# Editing a nanobody against a (2Fe-2S) ferredoxin domain-containing protein

The nanobody (VHH) covered a surface made of a short helix, a nearby strand and their flanking loops, where nonpolar side chains lay among acidic ones. This surface belonged to a (2Fe-2S) ferredoxin domain-containing protein from Alphaproteobacteria. All structures and binding changes described here were computed, not measured.

Target sequence: MKRVRSNWQGAVLVCGKCQKKLKGGFGPKRKNSLTKELRAHCGLAKGRKGRLGIVEVKCLDICPKKAVVALNTNHSGVWQIIEPGSDMEHVTAALGIDCQAEPGS

Starting nanobody: QVQLVESGGGLVQPGGSLRLSCAASGFTISDYAMGWYRQAPGKQRELVARFYSDLPSFYADSVKGRFTISGDNAKNTVYLQMNSLKPEDTAVYYCNAYDIRGYISRDRPRYWGQGTQVTVSS

Folding the sequences together gives this model.
């Protein structure tokens, strides 16, 4: 059995059901999913080449009205409930995934 | 009332060191993500470092190995030790606090200090 190497230093799990129910809610025009906005804010490449995985999971069994549940696997005892319009600097700080946005990432 | 008071800025030669302090009142720093941001003239404000009571600290790539952030819960104060300073480190440095207790919204408390000037020049 072969192993596949990854550059991930951890992952953020994002509730897919929450995002589907919100149909956006993030970014300057509030049209982006939390997943999309996190990747853009942190300049993350998709797949195993990025330094951090952003993984949509089907459901986390927490069903907030008009919010998205997410967690950092390196701090999995604390789940964040994230409302639309939330500031990505605050969101990334709260998840413990502080990052630098790089031009052209 | 909530306050973040920065101190320790000043003029220093390249290669020198400064220690910034951010004294917090009105909340407990262990409940917050405490950060240092900087803004040079004509530039956007950028995150420099962040301190967590229960996670490893974060450093921007431009300051890794030169800057160290730390917290003292007894004094409710966060420090930024800045070594091997370069002219490009010249900026106003701001202390920031984000409430991270499991709930994030537009209305969740976020606090900023007044800023302290750091100038690195010959």

Residues are numbered sequentially along each chain, rather than by an antibody scheme. At the start, the binder's CDR3 ran along the target strand (Q80–I82) and reached across the helix (E89–L95). CDR2 met target H75, the end of the helix and the loop beyond it. Every edit was made in the binder, and each variant was compared with the working design, the best one up to that point.

## 1. Y98L and R108G

With Y98L and R108G in CDR3, the variant underperformed the starting design in silico. Binder Y98 had lain against E89, H90 and A93 of the target helix, whereas leucine reached only H90. Glycine at 108 kept little of the arginine's contact with H90. Binder R110 gained a salt bridge to target D87, but the thinner coverage of the helix may have outweighed it. Neither edit could be blamed alone.

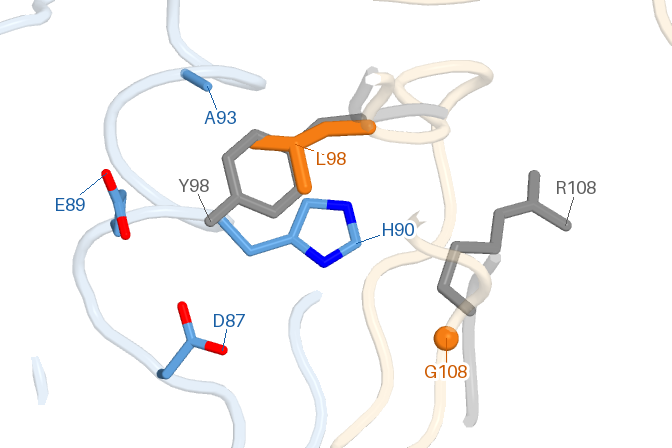
Y98L and R108G near target D87, E89, H90 and A93, with old side chains in gray, new ones in orange and target residues in blue. Here and below, any dashes link polar atoms that lie close in one sampled model; the discussion ignores those that don't recur across predictions.

## 2. S105A

The CDR3 edit S105A made predicted affinity fall sharply. The serine had rested against target E83, and the alanine variant could not be placed reliably on the target. The missing hydroxyl may have helped shape the loop, although the contacts did not explain so large an effect.

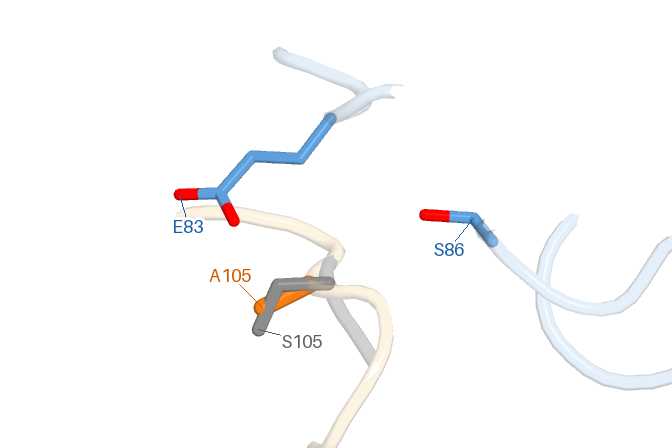
S105A beside target E83 and S86.

## 3. Y98K and G102Y

Combining Y98K with G102Y gave a variant that scored far below the working design. No dependable binding geometry emerged. Lysine replaced the ring that had covered the target helix, while tyrosine added bulk at a glycine whose backbone had hydrogen-bonded to target Q80. Either could have unsettled CDR3.

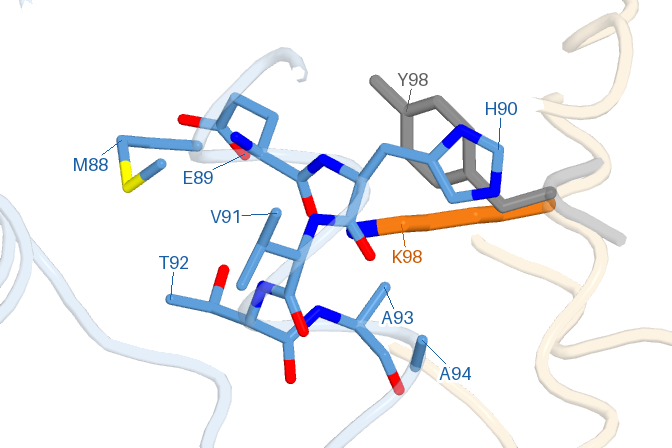
Y98K, laid onto the earlier design's pose, near target E89, H90 and A93.

## 4. Y98K

When Y98K was made alone, the modelled interface again deteriorated severely. The placement remained uncertain, so this edit was damaging even without G102Y. A positive charge might seem to suit nearby target E89, but a flexible lysine was probably a poor substitute for a broad ring against H90 and A93.

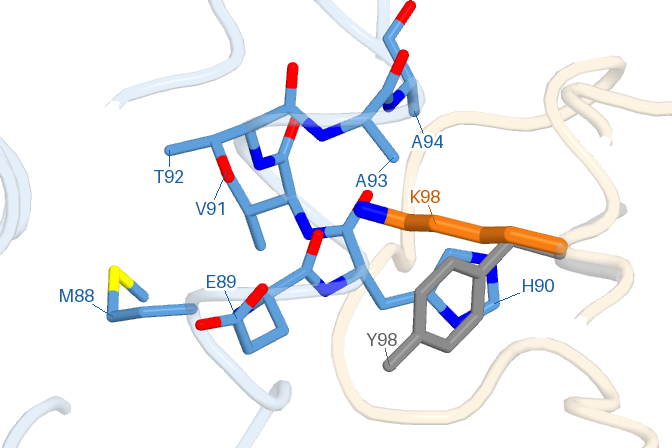
Y98K alone, overlaid on the earlier pose along target helix residues E89–A94.

## 5. L55R and F58I

Predicted affinity rose with the CDR2 edits L55R and F58I. Arginine kept the leucine's contact with target H75 and added a hydrogen bond to the backbone of target A94, near the helix end, where exposed carbonyls suit a positive donor. Isoleucine lay along target G96, I97 and D98, whereas phenylalanine had touched D98 and C99. Either change could have supplied the gain, which came despite binder D61 now sitting near the like charge of target D98. Both edits were carried forward.

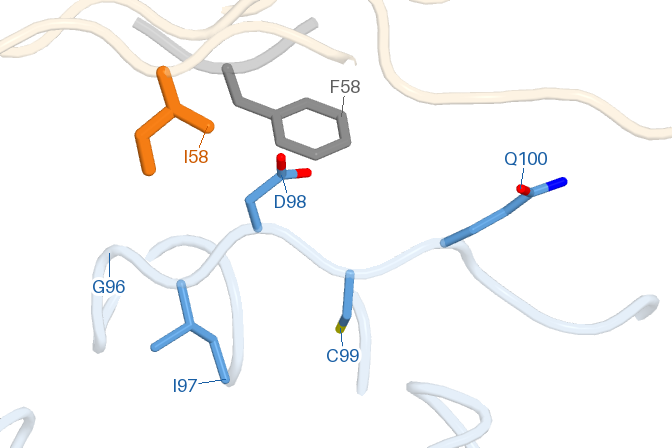
F58I beside the target loop from G96 to Q100.

## 6. D99S

The variant bearing D99S in CDR3 underperformed by a wide margin in silico. Binder D99 had hydrogen-bonded to target H90 through its backbone, which serine could in principle also do, yet the model found no convincing arrangement of the complex. The aspartate side chain may therefore have helped hold the loop in shape.

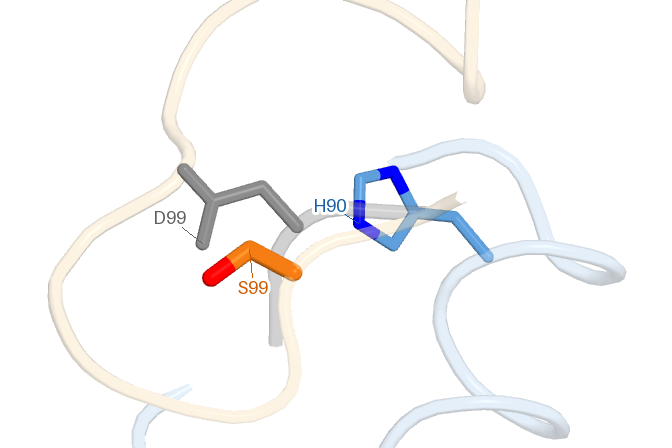
D99S, superposed on the earlier design's pose, near target H90.

## 7. Y52F

Y52F in CDR2 scored about level with the working design. Removing the hydroxyl cost a hydrogen bond to the backbone of target A93, and the ring now touched H75 and G96 instead of A93 and G96. Binder R50 lost its salt bridge to target E89, and binder I58 left target D98. In possible compensation, binder R55 reached target V78, the backbone of binder P56 bonded to H75, and binder D61 moved away from D98. Tyrosine was retained.

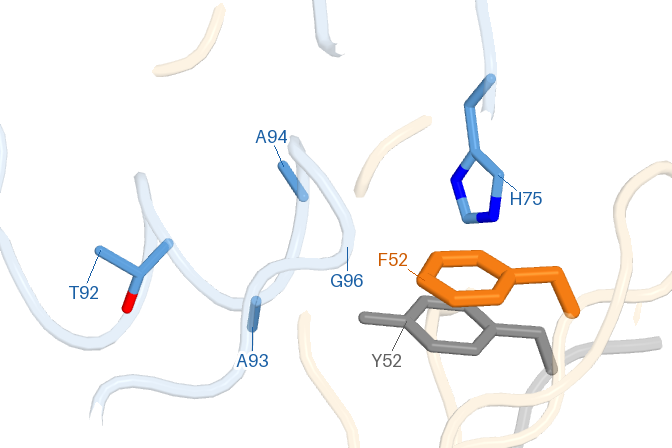
Y52F near target H75, A93 and G96.

## 8. Y52P and R106L

After Y52P in CDR2 and R106L in CDR3, predicted affinity fell steeply. Proline made no lasting target contact where tyrosine had met A93 and G96. Leucine removed a like-charge pairing with target R30 but only grazed R30, G85 and S86. Binder A33 gained contact with target A93, while binder Y37 lost contact with target E89. Loss of the ring was a plausible cause, though the edits were not separated.

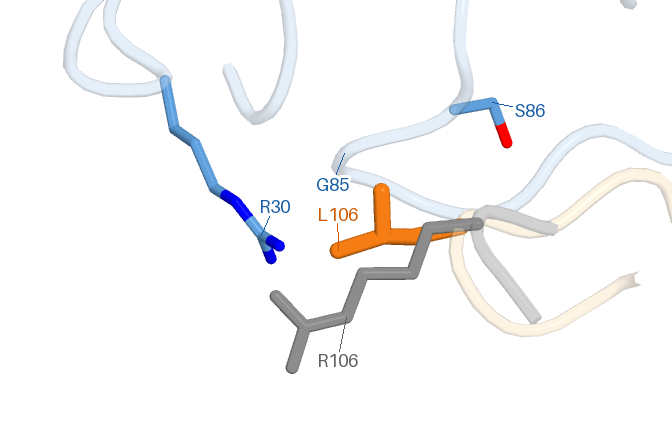
R106L near target R30, G85 and S86.

## 9. R108S

With R108S in CDR3, the variant outperformed the working design in silico. By this stage the arginine only brushed target H90, and serine did the same, so the contacts did not explain the gain. Shedding a long, charged side chain that contributed little may have eased the loop's fit. The edit was kept.

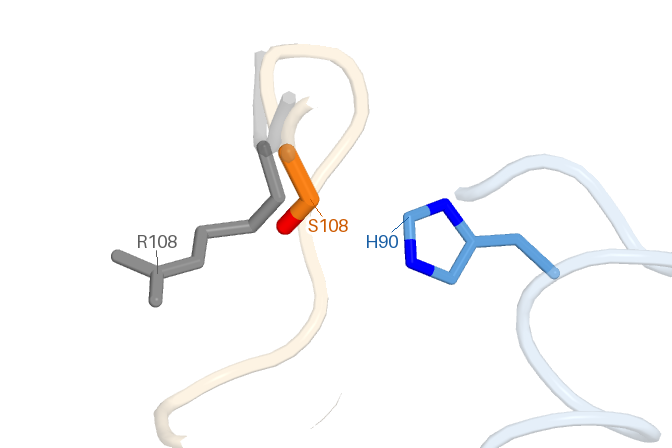
R108S near target H90.

## 10. Y98Q

The modelled interface deteriorated greatly with Y98Q. Glutamine touched target H90 and hydrogen-bonded to its backbone, but gave up the tyrosine's contacts with E89 and A93. Elsewhere, binder R55 bonded to target H75, and binder R110 met target D87 and H90. These additions apparently could not replace a ring spanning the helix face.

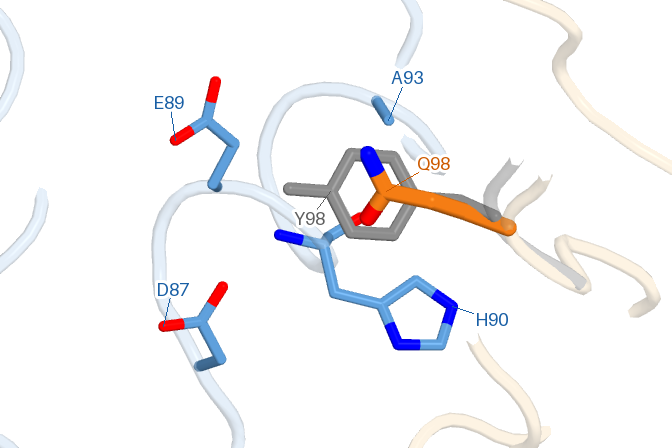
Y98Q among target D87, E89, H90 and A93.

## 11. Y98N

Y98N scored below the working design. Asparagine kept contact with target H90 and A93 but not E89, which also lost its salt bridge to binder R50. Binder R110 again engaged target D87 and H90. Preserving the A93 contact may explain why the predicted loss was milder than with glutamine.

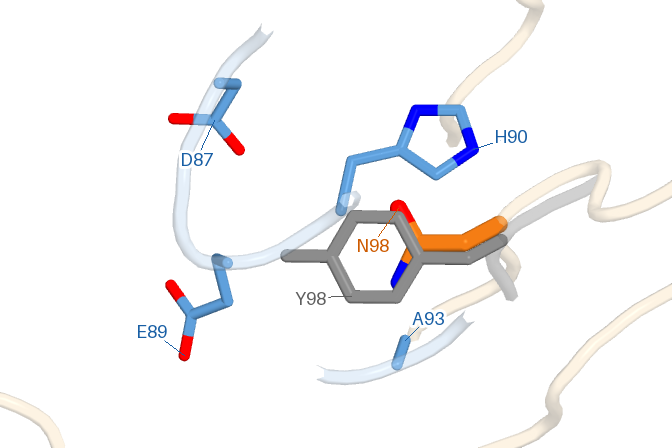
Y98N with target D87, E89, H90 and A93.

## 12. Y103V

The CDR3 edit Y103V improved the modelled interface. In the working design, the tyrosine had rested only on target I81, whereas valine touched both I81 and E83. Its β-branched side chain favors an extended backbone, which may have suited a segment running beside the target strand. Valine became part of the working design.

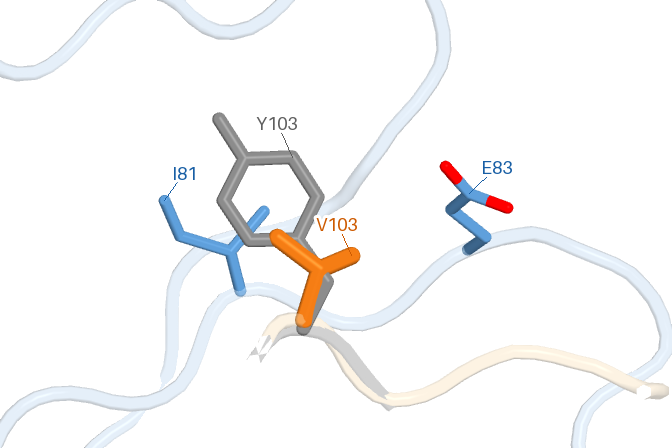
Y103V against target I81 and E83.

## 13. I104R

Predicted affinity dropped heavily with I104R in CDR3. Isoleucine had sat between the target strand and helix, against I82, H90 and A94, while its backbone bonded to I81, E83 and S86. Arginine retained none of this and merely lay against E83. Binder V103 shifted to meet target I82 and H90 and pair with the E83 backbone, and binder S105 lost E83. The loop seemed to have slipped rather than bury a charge in a largely nonpolar site.

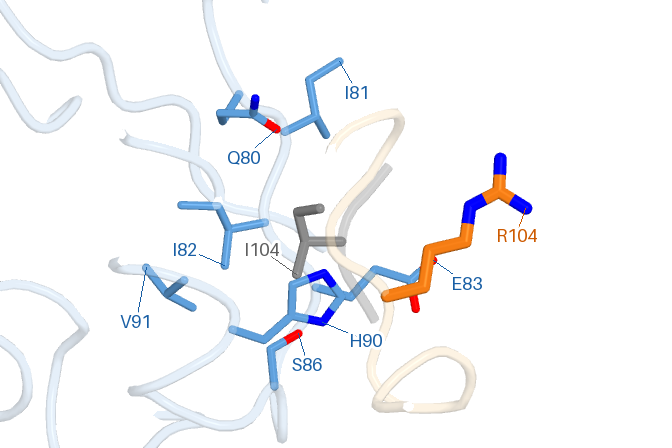
I104R near target Q80–E83, S86, H90 and V91.

## 14. Y98T

The Y98T variant scored far below the working design. Threonine touched only target H90, leaving E89 and A93 without their tyrosine contact. Binder R110 once more reached target D87 and H90, a pattern that had not rescued the glutamine or asparagine variants either. The short side chain probably covered too little of the helix.

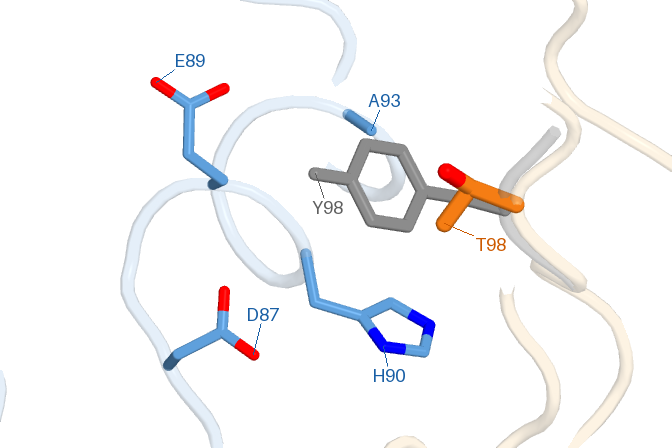
Y98T facing target D87, E89, H90 and A93.

## 15. Y59L

Y59L in CDR2 left predicted affinity essentially unchanged. Tyrosine had only skimmed target D98 and Q100, and leucine skimmed D98, consistent with a position at the margin of the interface. A new hydrogen bond from the backbone of binder I100 to target Q80 brought no evident benefit, and the edit was not kept.

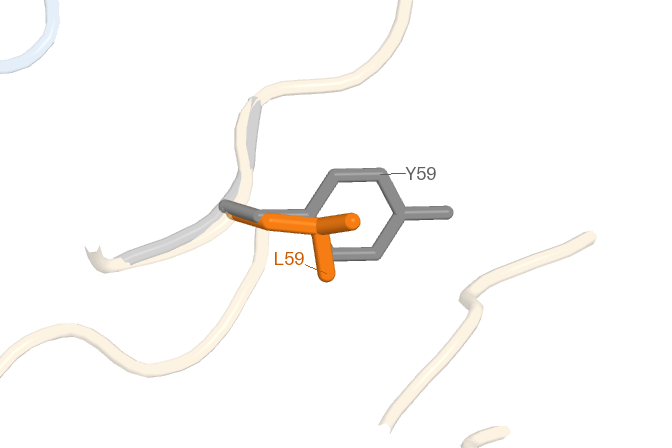
Y59L, with no target residue close enough to be drawn.

## 16. S105Y and P109Y

Together, S105Y and P109Y in CDR3 underperformed badly in silico. Y105 traded the serine's contact with target E83 for a backbone hydrogen bond to it and contact with G85. Y109 lay against target D87 and H90, where proline had scarcely reached H90. However, binder I104 lost its backbone pairing with target I81, binder V103 shifted to target I82 and the E83 backbone, and binder G102 bonded to H90. One or both edits seemed to have pushed the loop out of register.

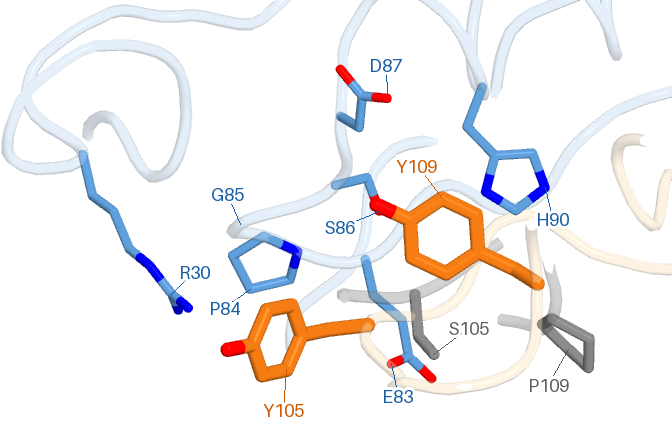
S105Y and P109Y near target E83, G85, D87 and H90.

## 17. Y52F

Repeated on the updated working design, Y52F produced no appreciable change in predicted affinity. Phenylalanine kept contact with target G96 but lost both the contact and the hydrogen bond with A93. Nothing new appeared in compensation, suggesting that the hydroxyl contributed little. Tyrosine stayed in place.

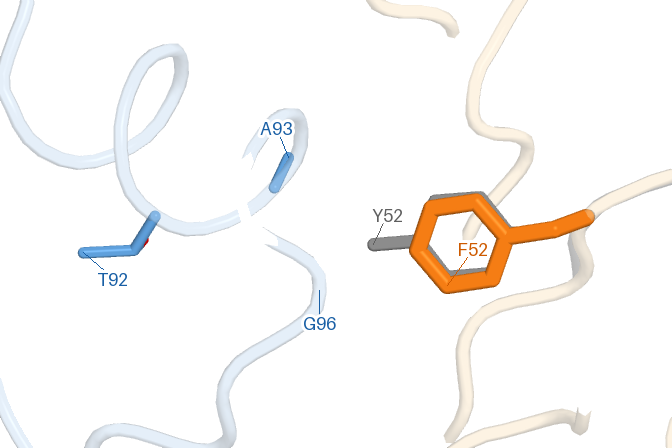
Y52F beside target T92, A93 and G96.

## 18. S105F

With S105F, the modelled interface deteriorated drastically. The serine's contact with target E83 gave way to a complex too uncertain to interpret. The ring may have crowded the loop, but size could not be the whole explanation, since alanine had also fared poorly. The position appeared to need something both small and polar.

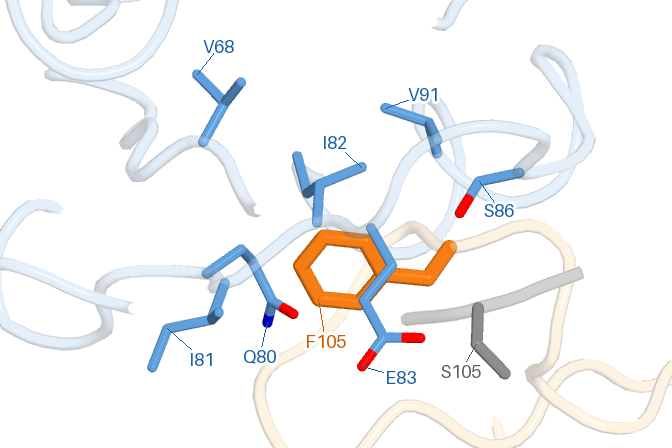
S105F, placed on the earlier design's pose, near target Q80–E83 and S86.

## 19. A33R and I100M

A33R in CDR1, paired with I100M in CDR3, scored far below the working design. Arginine pressed against target A93 and bonded to its backbone, where alanine had hardly made contact. Methionine preserved the isoleucine's contact with target A94, and binder I104 gained target Q80. Meanwhile, binder Y52 lost its packing against A93, R55 its bond to A94, and I58 its contact with G96. The arginine may have crowded CDR2 away, but neither edit was tested alone.

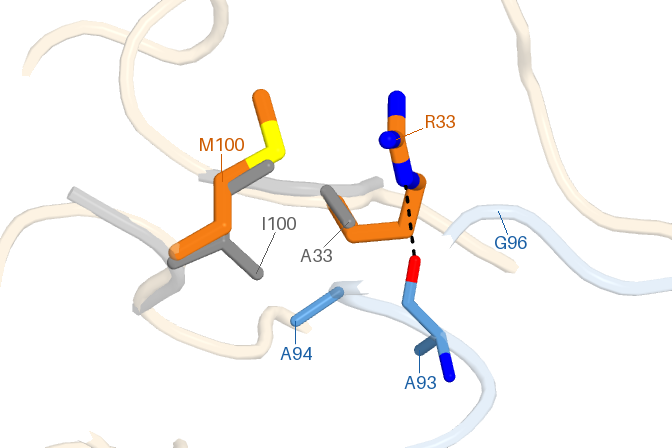
A33R and I100M near target A93, A94 and G96.

## What this target wants from a binder

The best design carried L55R, F58I, Y103V and R108S. It far outperformed the starting nanobody in silico, and its interface was predicted with confidence.

Final nanobody: QVQLVESGGGLVQPGGSLRLSCAASGFTISDYAMGWYRQAPGKQRELVARFYSDRPSIYADSVKGRFTISGDNAKNTVYLQMNSLKPEDTAVYYCNAYDIRGVISRDSPRYWGQGTQVTVSS

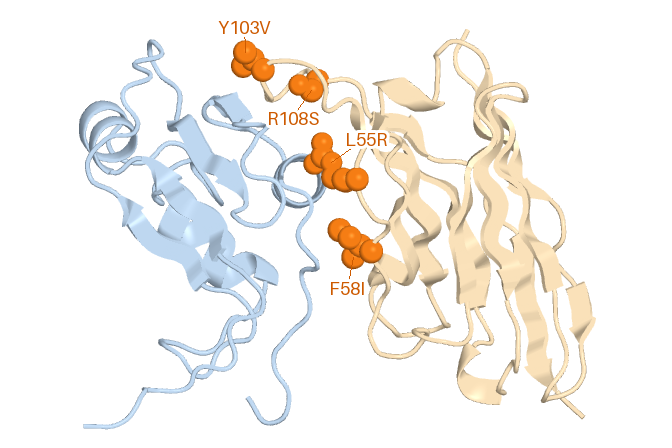
The final complex, with the target in pale blue, the binder in pale orange and side chains that differ from the start as orange spheres.

The predictions favored a CDR3 paired backbone to backbone with target I81 and E83, with a nonpolar side chain, binder I104, seated among target I82, H90 and A94. Beside it, they preferred compact valine at binder position 103 and serine at 105. Across target E89, H90 and A93, the broad ring of binder Y98 scored above every replacement tried, although none of those was aromatic. Aspartate was favored at binder position 99, and serine over arginine at the peripheral position 108.

At the helix end and the following loop, the predictions favored binder R55 and I58 as a pair, supplying a hydrogen-bond donor for the target A94 backbone and a nonpolar surface for G96–D98. Tyrosine and phenylalanine served about equally at binder position 52. Binder Y37 and R50 gave target E89 its polar partners. Like charges remained between binder D61 and target D98, and between binder R106 and target R30, but no variant isolated their cost.

The predictions argued against a charge at binder position 104, smaller or nonaromatic residues at 98, and alanine or large rings at 105. They also argued against new contacts that came at the expense of the strand pairing or the coverage of the helix.